# An antibody Fv against a gammaproteobacterial hemagglutinin

A lysine at the end of a target strand was the most distinctive residue of this site, with two loops of the antibody's light chain gathered around it. The target was a hemagglutinin from Gammaproteobacteria, possibly a single domain of the protein. No binding measurements were involved here; every structure and outcome was predicted.

Target sequence: MKEFLTQPGFGAQIKNSTQKTSQIYQGQSVYKANNNIGQVIKKGDQLYLDGQHKNHLEVFDNKGKFKAVLNLDGTVNQPKTDAAKGRKL

Starting Fv: VH: QVQLVQSGAEVKKPGSSVKVSCKASGGTLSNYNIHWVRQAPGQGLEWMGIIDVTKGHTYYNQRFKGRVTITADESTSTAYMELSSLRSEDTAVYYCARVDLRRETEIFFDVWGQGTLVTVSS VL: DIVMTQTPLSLSVTPGQPASISCRSSQSLLDNRGKNDLHWYLQKPGQSPQLLIYEASNRFSGVPDRFSGSGSGTDFTLKISRVEAEDVGVYYCMQFLEIPFTFGQGTKLEIK

Modelled complex:
């Protein structure tokens, strides 16, 4: 997560529009959105960098219900999104 | 005042297992993470792992992966740490400590257990 | 892993005199909130650790104001303006930025 947040573009958007929380999932800190980010992430949504490959973000709503998997450029990863249905934070 | 009360000292043989309990007294463990930290005699502190008590999510320091199991029983406000295949270098005081998730972004251990000495004699 | 390095490892202080303990991290502890994920704990003889300073500079509830923390990024300092007999013990810095969470080696504070 830290390396991603130092990159320009989507990494900088996430850095500037989220905050690290006390929650830990899959060995990663969970980040909470302070405002809407693109079309997918809404204020209060929660996200973490995938702990296994660290090449995509998993997005959950404020109640921990799975929403989507995003590539590190902010686009939806539809195959991983479909595979992740039913996950809960 | 909430206290974390740990089980008593144990003496173990190499190759056996130990299970240390950590009970919240005067409160609950709901909305807390419980961490386990150990301290070998005359040495510093080493982080072992974490459990989110309500959600059951765990994560272990890779140094201990495969030997450490952390569990919790929310109904009794008790967390447990089990260390298997004990070796003499596992002789240490084992602490539980909590993080209050209701603070959302402030992450620190606000309450520590009194510690449990585990001695592994070869 | 983030390596935490404390200096000195031992400190002997006359009561009423100041003390200063340094903590260095192998990488920046600044998170995206603009906070340093660095805490200071004191372990008094025969006791479990207790929190003194969180996020580099915030005193925890009940901690005397003679304790202060400063620094950012990789370099942090704990200061005691006037050491008292009750301040004896081992001081640890700890990073909470990324797993595995790690501690400094400890600095033992003694009274001369």
């Amino acid at each position: 997560m830290k390396e991603f947040l130092t990159q320009p573009g989507f990494g900088a958007q996430i850095k500037n529009s989220t905050q690290k929380t006390s929650q830990i999932y899959q060995g990663q800190s969970v980040y909470k959105a302070n405002n809407n980010i693109g079309q997918v992430i809404k204020k209060g949504d929660q996200l973490y960098l995938d702990g296994q490959h660290k090449n995509h973000l998993e997005v959950f709503d404020n109640k921990g219900k799975f929403k989507a998997v995003l590539n590190l450029d902010g686009t939806v990863n539809q195959p991983k999104t479909d595979a992740a249905k039913g996950r809960k934070l | 005042q909430v206290q974390l009360v740990q089980s008593g000292a144990e003496v173990k043989k190499p190759g056996s297992s130990v299970k240390v309990s950590c009970k919240a007294s005067g409160g609950t463990l709901s909305n807390y993470n419980i961490h386990w930290v150990r301290q070998a005699p005359g040495q510093g502190l080493e982080w072992m792992g974490i459990i989110d008590v309500t959600k059951g999510h765990t994560y272990y320091n890779q140094r201990f992966k495969g030997r450490v199991t952390i569990t919790a029983d929310e109904s009794t406000s008790t967390a447990y740490m089990e260390l298997s295949s004990l070796r003499s270098e596992d002789t240490a005081v084992y602490y539980c400590a909590r993080v209050d998730l209701r603070r959302e972004t402030e992450i620190f251990f606000d309450v520590w257990g009194q510690g449990t000495l585990v001695t592994v004699s070869s | 892993d983030i390596v935490m390095t404390q200096t000195p490892l031992s400190l002997s202080v006359t009561p009423g005199q100041p003390a200063s303990i340094s903590c260095r991290s192998s990488q920046s502890l600044l998170d995206n909130r603009g906070k340093n994920d660095l805490h200071w704990y004191l372990q008094k003889p025969g006791q479990s650790p207790q929190l003194l300073i969180y996020e580099a500079s915030n005193r925890f509830s009940g901690v005397p104001d003679r304790f202060s923390g400063s620094g950012s990024g990789t370099d942090f300092t704990l200061k005691i303006s006037r050491v008292e007999a009750e301040d004896v013990g081992v001081y640890y810095c700890m990073q909470f930025l990324e797993i595995p969470f790690t501690f400094g080696q400890g600095t033992k504070l003694e009274i001369k």

Residues are numbered sequentially along each chain, without an antibody numbering scheme. Antibody residues are marked heavy or light, and all others belong to the target.

That lysine, Lys20, led into a target loop running from Thr21 to Gly27, which met the heavy chain and CDR-L3. The light chain also reached Lys2, while the heavy chain reached Leu89. Each mutant was made from, and compared with, the working design, meaning the best one up to that point.

## The target's lysines and the Ser22 to Gly27 stretch

The first mutant had aspartate in place of light Leu97, in CDR-L3. The leucine had rested against Lys2 and hydrogen-bonded to Lys20 through its backbone. This mutant was predicted to bind more tightly and became the working design. The aspartate kept those contacts and added salt bridges to both lysines, so charge complementarity was the likely benefit. Nearby, the backbone of light Leu30 gained a hydrogen bond to Lys2 and light Arg33 came against Lys20, while light Phe96 lost its backbone bond to Lys20.

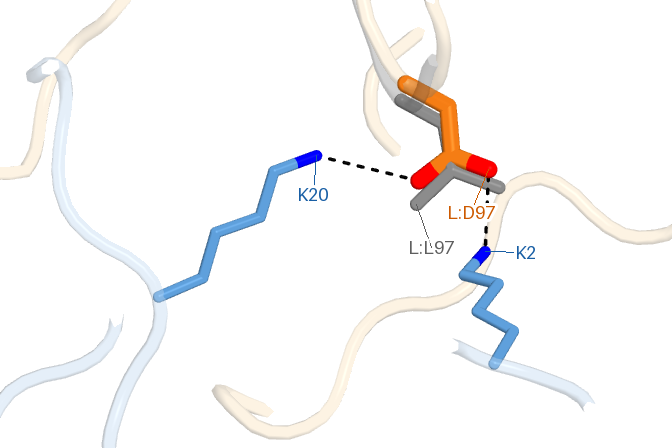
Aspartate (orange) in place of light Leu97 (gray), with target Lys2 and Lys20 in blue. Only one of the repeated predictions is pictured each time, with dashes for its possible hydrogen bonds; the discussion ignores those that don't recur across predictions.

In CDR-H2, valine was tried in place of heavy His57, whose ring lay against Tyr25 and Leu89. Predicted binding was far weaker, and the histidine stayed. The complex could not be modelled reliably, leaving the valine's contacts unknown. A short, branched side chain may have been unable to cover the surface that the ring reached.

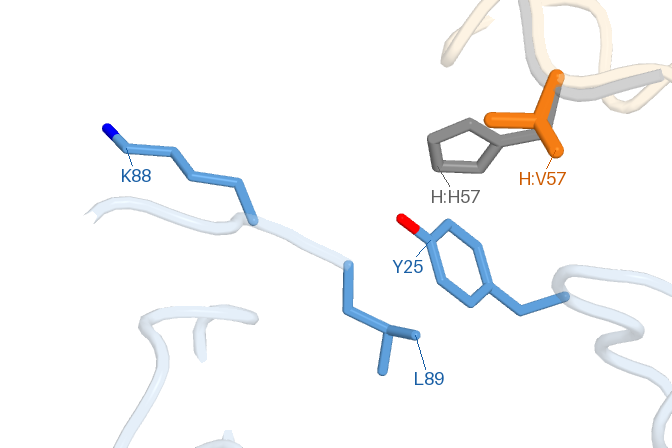
Valine in place of heavy His57, with target Tyr25, Lys88 and Leu89.

Light Ile99, in CDR-L3, touched Ile24 and Gly27. With threonine in its place, the Fv was predicted to bind more tightly, and the mutation was carried forward. Threonine gave up Ile24 but stayed against Gly27 and hydrogen-bonded to its backbone. Glycine leaves the main chain accessible, which probably suited a side chain that offered a hydroxyl while keeping isoleucine's branched shape.

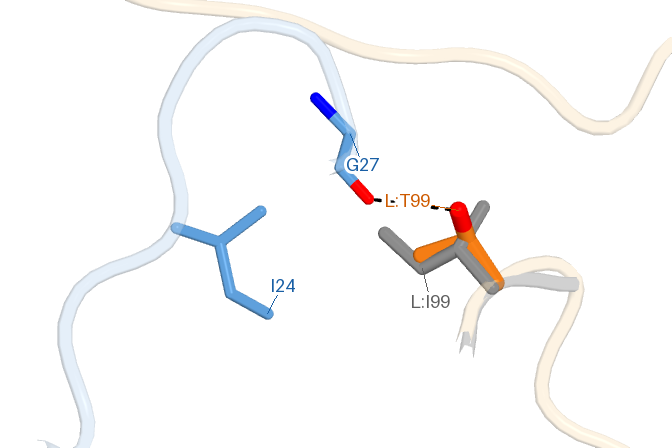
Threonine in place of light Ile99, with target Ile24 and Gly27.

Another mutant put aspartate in place of heavy Thr105, a CDR-H3 residue that only grazed the stretch from Gln19 to Ser22. Predicted binding was about the same, so the threonine was retained. The aspartate made no lasting contact, suggesting that a negative charge merely in the neighborhood of Lys20 was not enough.

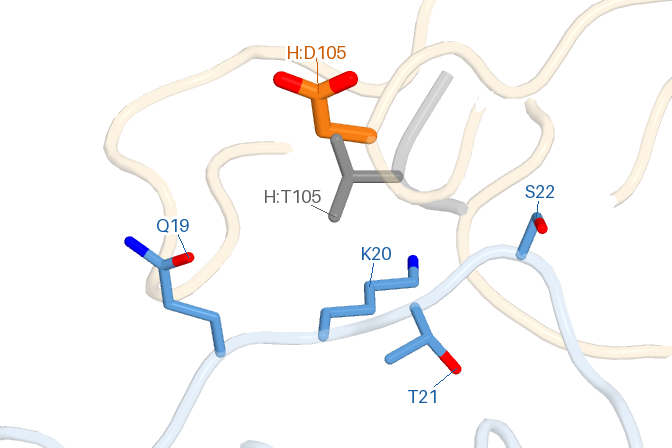
Aspartate in place of heavy Thr105, with target Gln19, Lys20, Thr21 and Ser22.

Serine in place of heavy Thr54 altered a CDR-H2 position with no consistent hold on the target. The prediction hardly moved, and the mutation was not kept. Serine was equally uninvolved, so the missing methyl group presumably had no role at the interface.

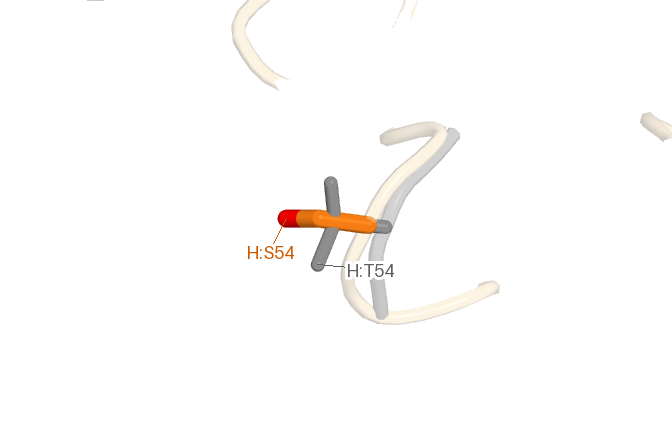
Serine in place of heavy Thr54, with no target residue near enough to be drawn.

## The light chain around Lys2 and Lys20

Threonine was introduced in place of light Phe96, a CDR-L3 residue that by then only brushed Lys20. The mutant was predicted to bind more tightly and took over as the working design. The threonine's contact with Lys20 was just as marginal, while light Asn32 lost touch with Leu5 and light Arg33 with Lys20. These contacts did not explain the gain.

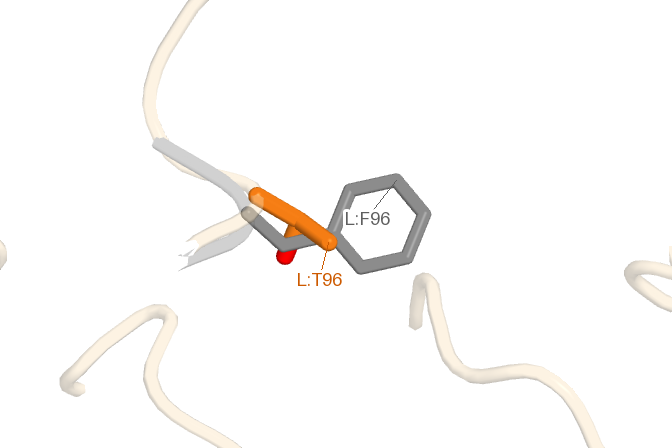
Threonine in place of light Phe96, with no target residue within drawing range.

In CDR-L1, threonine in place of light Leu29 changed a residue at the fringe of Lys2. There was no real difference in predicted binding, and leucine remained. The threonine also barely reached Lys2, so the target apparently depended little on either side chain.

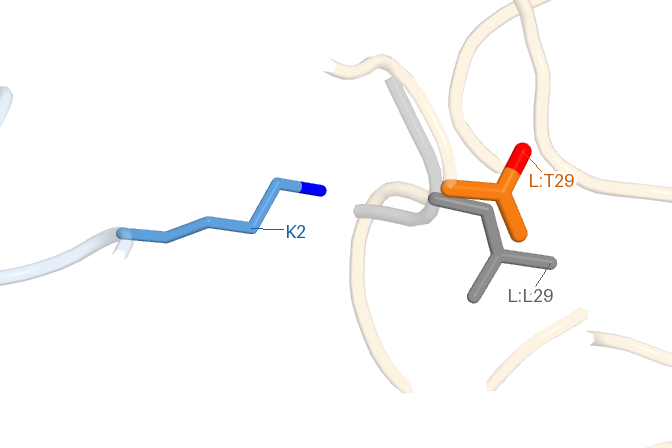
Threonine in place of light Leu29, with target Lys2.

Next came tyrosine in place of light Asp37, the CDR-L1 residue that formed a salt bridge with Lys20. This Fv was predicted to bind more weakly and was set aside. Tyrosine lay against the lysine but could not pair with its charge. Light Asn32 regained Leu5 but lost Tyr31 and its bond to the Lys20 backbone, and light Asp97 no longer packed against Lys2. New hydrogen bonds from light Arg33 to the backbones of Asn16 and Thr18 seemingly could not offset the missing salt bridge and these disturbances.

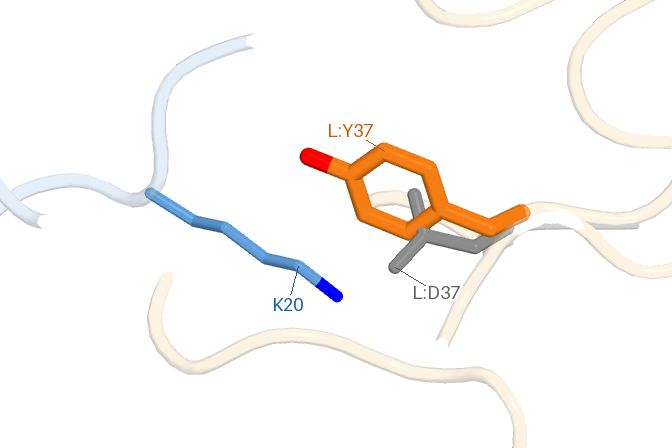
Tyrosine in place of light Asp37, with target Lys20.

Light Asn32, also in CDR-L1, hydrogen-bonded to the backbones of Lys15, Thr18 and Lys20 and to the Thr18 side chain, and it leaned on Tyr31. Serine in its place gave weaker predicted binding, so asparagine was kept. The serine only skimmed Leu5, Lys20 and Tyr31, although light Arg33 returned to Lys20. Serine was probably too short, and had too few polar groups, to reproduce the amide's network.

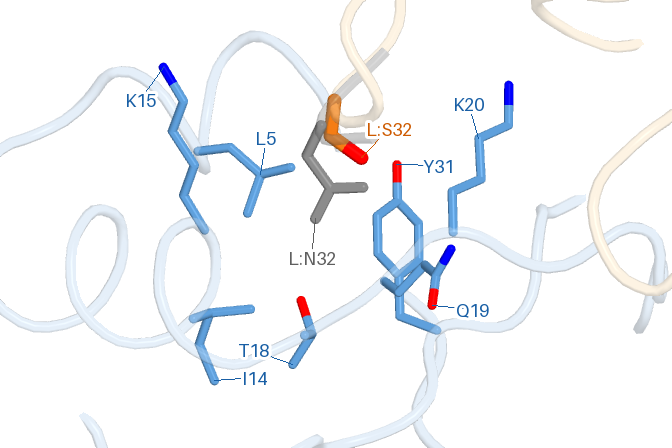
Serine in place of light Asn32, with target Leu5, Ile14, Lys15, Thr18, Gln19, Lys20 and Tyr31.

## CDR-H3 at Ser22 and the CDR-L1 face

Asparagine was tested in place of heavy Ile107, which sat against Ser22. The mutant was predicted to bind about as tightly as the working design and was not adopted. Asparagine preserved the Ser22 contact, and light Thr99 picked up one with Ile24. Packing against this small polar residue did not appear to require a hydrophobic partner.

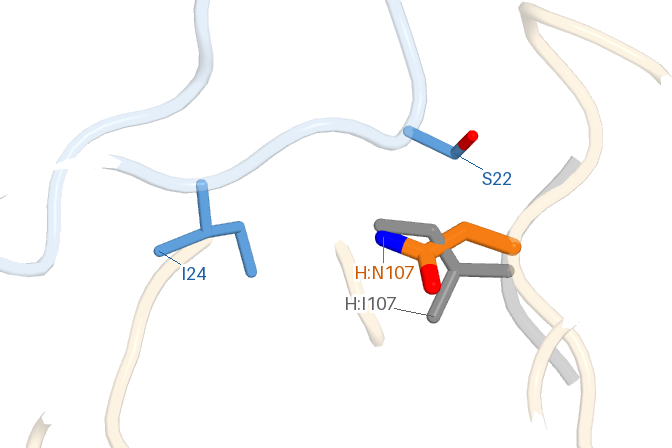
Asparagine in place of heavy Ile107, with target Ser22 and Ile24.

Valine in place of light Leu30 shortened a residue whose backbone hydrogen-bonded to Lys2. Predicted binding held steady, and the working design was left alone. Valine made the same bond, and a main-chain interaction would plausibly be indifferent to so modest a swap.

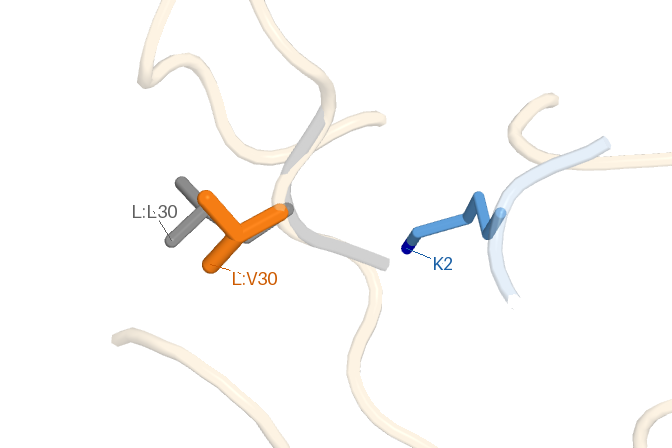
Valine in place of light Leu30, with target Lys2.

A further mutant carried tyrosine in place of light Leu29, the residue in glancing contact with Lys2. It was predicted to bind more weakly and was dropped. Tyrosine itself scarcely met Lys2, but light Leu30 lost its bond to that lysine, light Asp31 its packing against Lys20, and light Asn32 its bond to the Lys20 backbone. Since the smaller threonine had been tolerated, the bulky ring probably shifted CDR-L1.

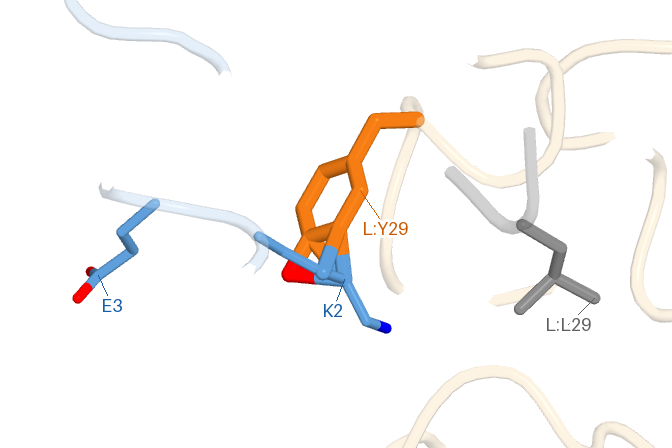
Tyrosine in place of light Leu29, with the previous binder overlaid on the new pose and target Lys2 and Glu3 shown.

Tyrosine was also tried in place of light Asn32, which bonded to Lys15, Thr18 and Lys20 and touched Tyr31. The prediction was for much weaker binding, and asparagine again stayed. The tyrosine packed against Leu5, Lys15, Thr18, Gln19 and Tyr31 and bonded to the backbones of Thr18, Gln19 and Lys20. However, the bonds to the Lys15 backbone and Thr18 side chain were gone, as was the packing of light Asp31 against Lys20 and light Asp97 against Lys2. Together with the serine result, this suggested that a precise fit mattered more than broad contact.

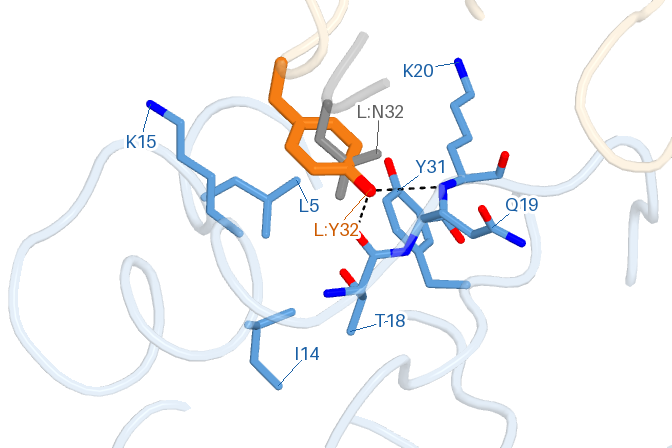
Tyrosine in place of light Asn32, with target Leu5, Ile14, Lys15, Thr18, Gln19, Lys20 and Tyr31.

## The heavy-chain rim and Gly27

In CDR-H1, aspartate went in place of heavy Asn33, which lay at the very edge of Ser22. Predicted affinity was essentially unchanged, and the mutation was not carried on. The aspartate had the same faint contact, with no apparent partner for its charge.

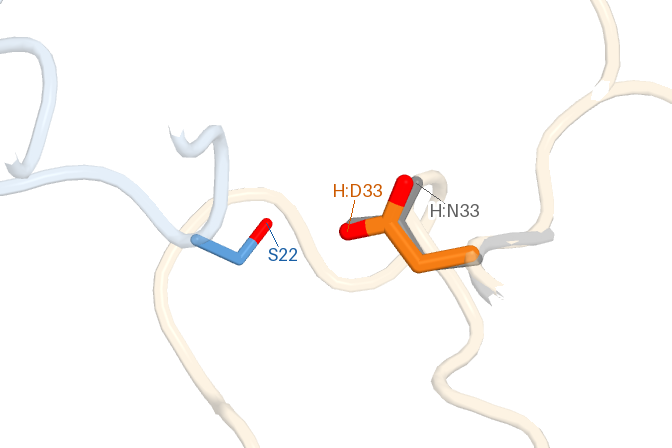
Aspartate in place of heavy Asn33, with target Ser22.

Leucine in place of heavy Arg103 removed a positive charge from a CDR-H3 position with no persistent target contact. The two designs were predicted to bind similarly, so arginine remained. Leucine did not engage the target either, and the position was probably too far removed for its charge to matter.

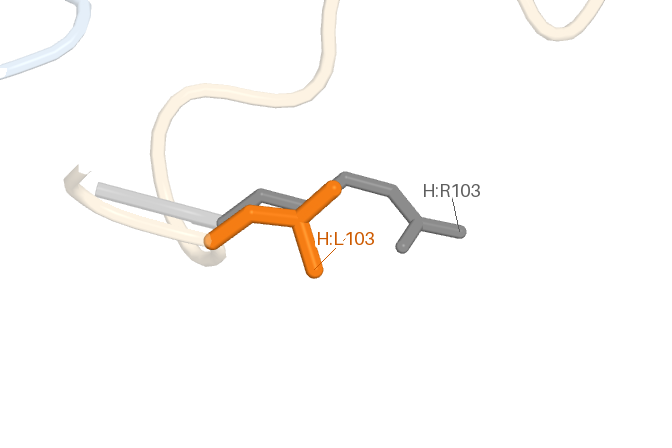
Leucine in place of heavy Arg103, with no target residue close enough to show.

Asparagine was put in place of light Thr99, which both packed against Gly27 and bonded to its backbone. This mutant was predicted to bind far more weakly, and threonine was retained. Asparagine kept the hydrogen bond but lost the packing, and heavy Tyr59 came away from Gln26. Isoleucine had offered only packing and asparagine only the bond, so threonine's advantage probably lay in supplying both.

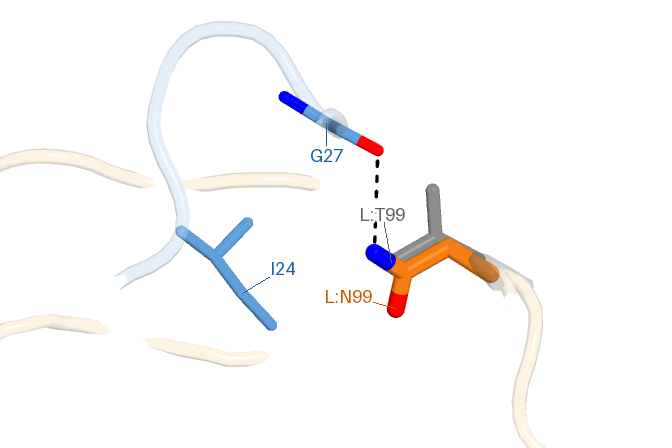
Asparagine in place of light Thr99, with target Ile24 and Gly27.

## The whole interface

The best design overall had aspartate in place of light Leu97, threonine in place of light Ile99 and threonine in place of light Phe96. It was predicted to bind far more tightly than the starting Fv, and its interface was modelled with confidence.

Final Fv: VH: QVQLVQSGAEVKKPGSSVKVSCKASGGTLSNYNIHWVRQAPGQGLEWMGIIDVTKGHTYYNQRFKGRVTITADESTSTAYMELSSLRSEDTAVYYCARVDLRRETEIFFDVWGQGTLVTVSS VL: DIVMTQTPLSLSVTPGQPASISCRSSQSLLDNRGKNDLHWYLQKPGQSPQLLIYEASNRFSGVPDRFSGSGSGTDFTLKISRVEAEDVGVYYCMQTDETPFTFGQGTKLEIK

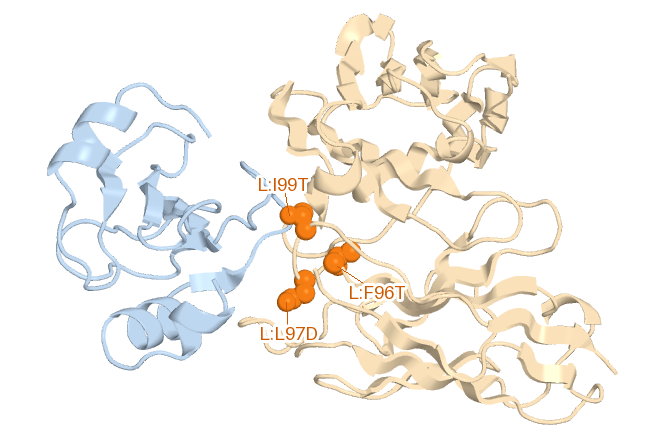
The whole final complex, with the target pale blue, the Fv pale orange and the side chains that differ from the start as orange spheres.

The predictions favored acidic side chains placed to pair directly with the target's lysines: light Asp37 with Lys20, and light Asp97 with both Lys2 and Lys20. They also favored compact polar residues fitted to the target's backbone, namely asparagine at light 32 and threonine at light 99. Threonine was preferred to phenylalanine at light 96 for reasons that remained unclear. On the heavy chain, histidine was strongly preferred to valine at position 57, against Tyr25 and Leu89. Heavy Ile50, Lys55, Tyr59, Leu101 and Glu104 also contacted the target in the model but were never varied.

The predictions argued against replacing the light Asp37 salt bridge with an aromatic ring, shrinking or enlarging light Asn32, adding bulk at light 29, or giving up the packing at light 99. The mutations tried at heavy 33, 54, 103, 105 and 107 and at light 30 made little predicted difference, and added negative charge helped only where it reached a lysine.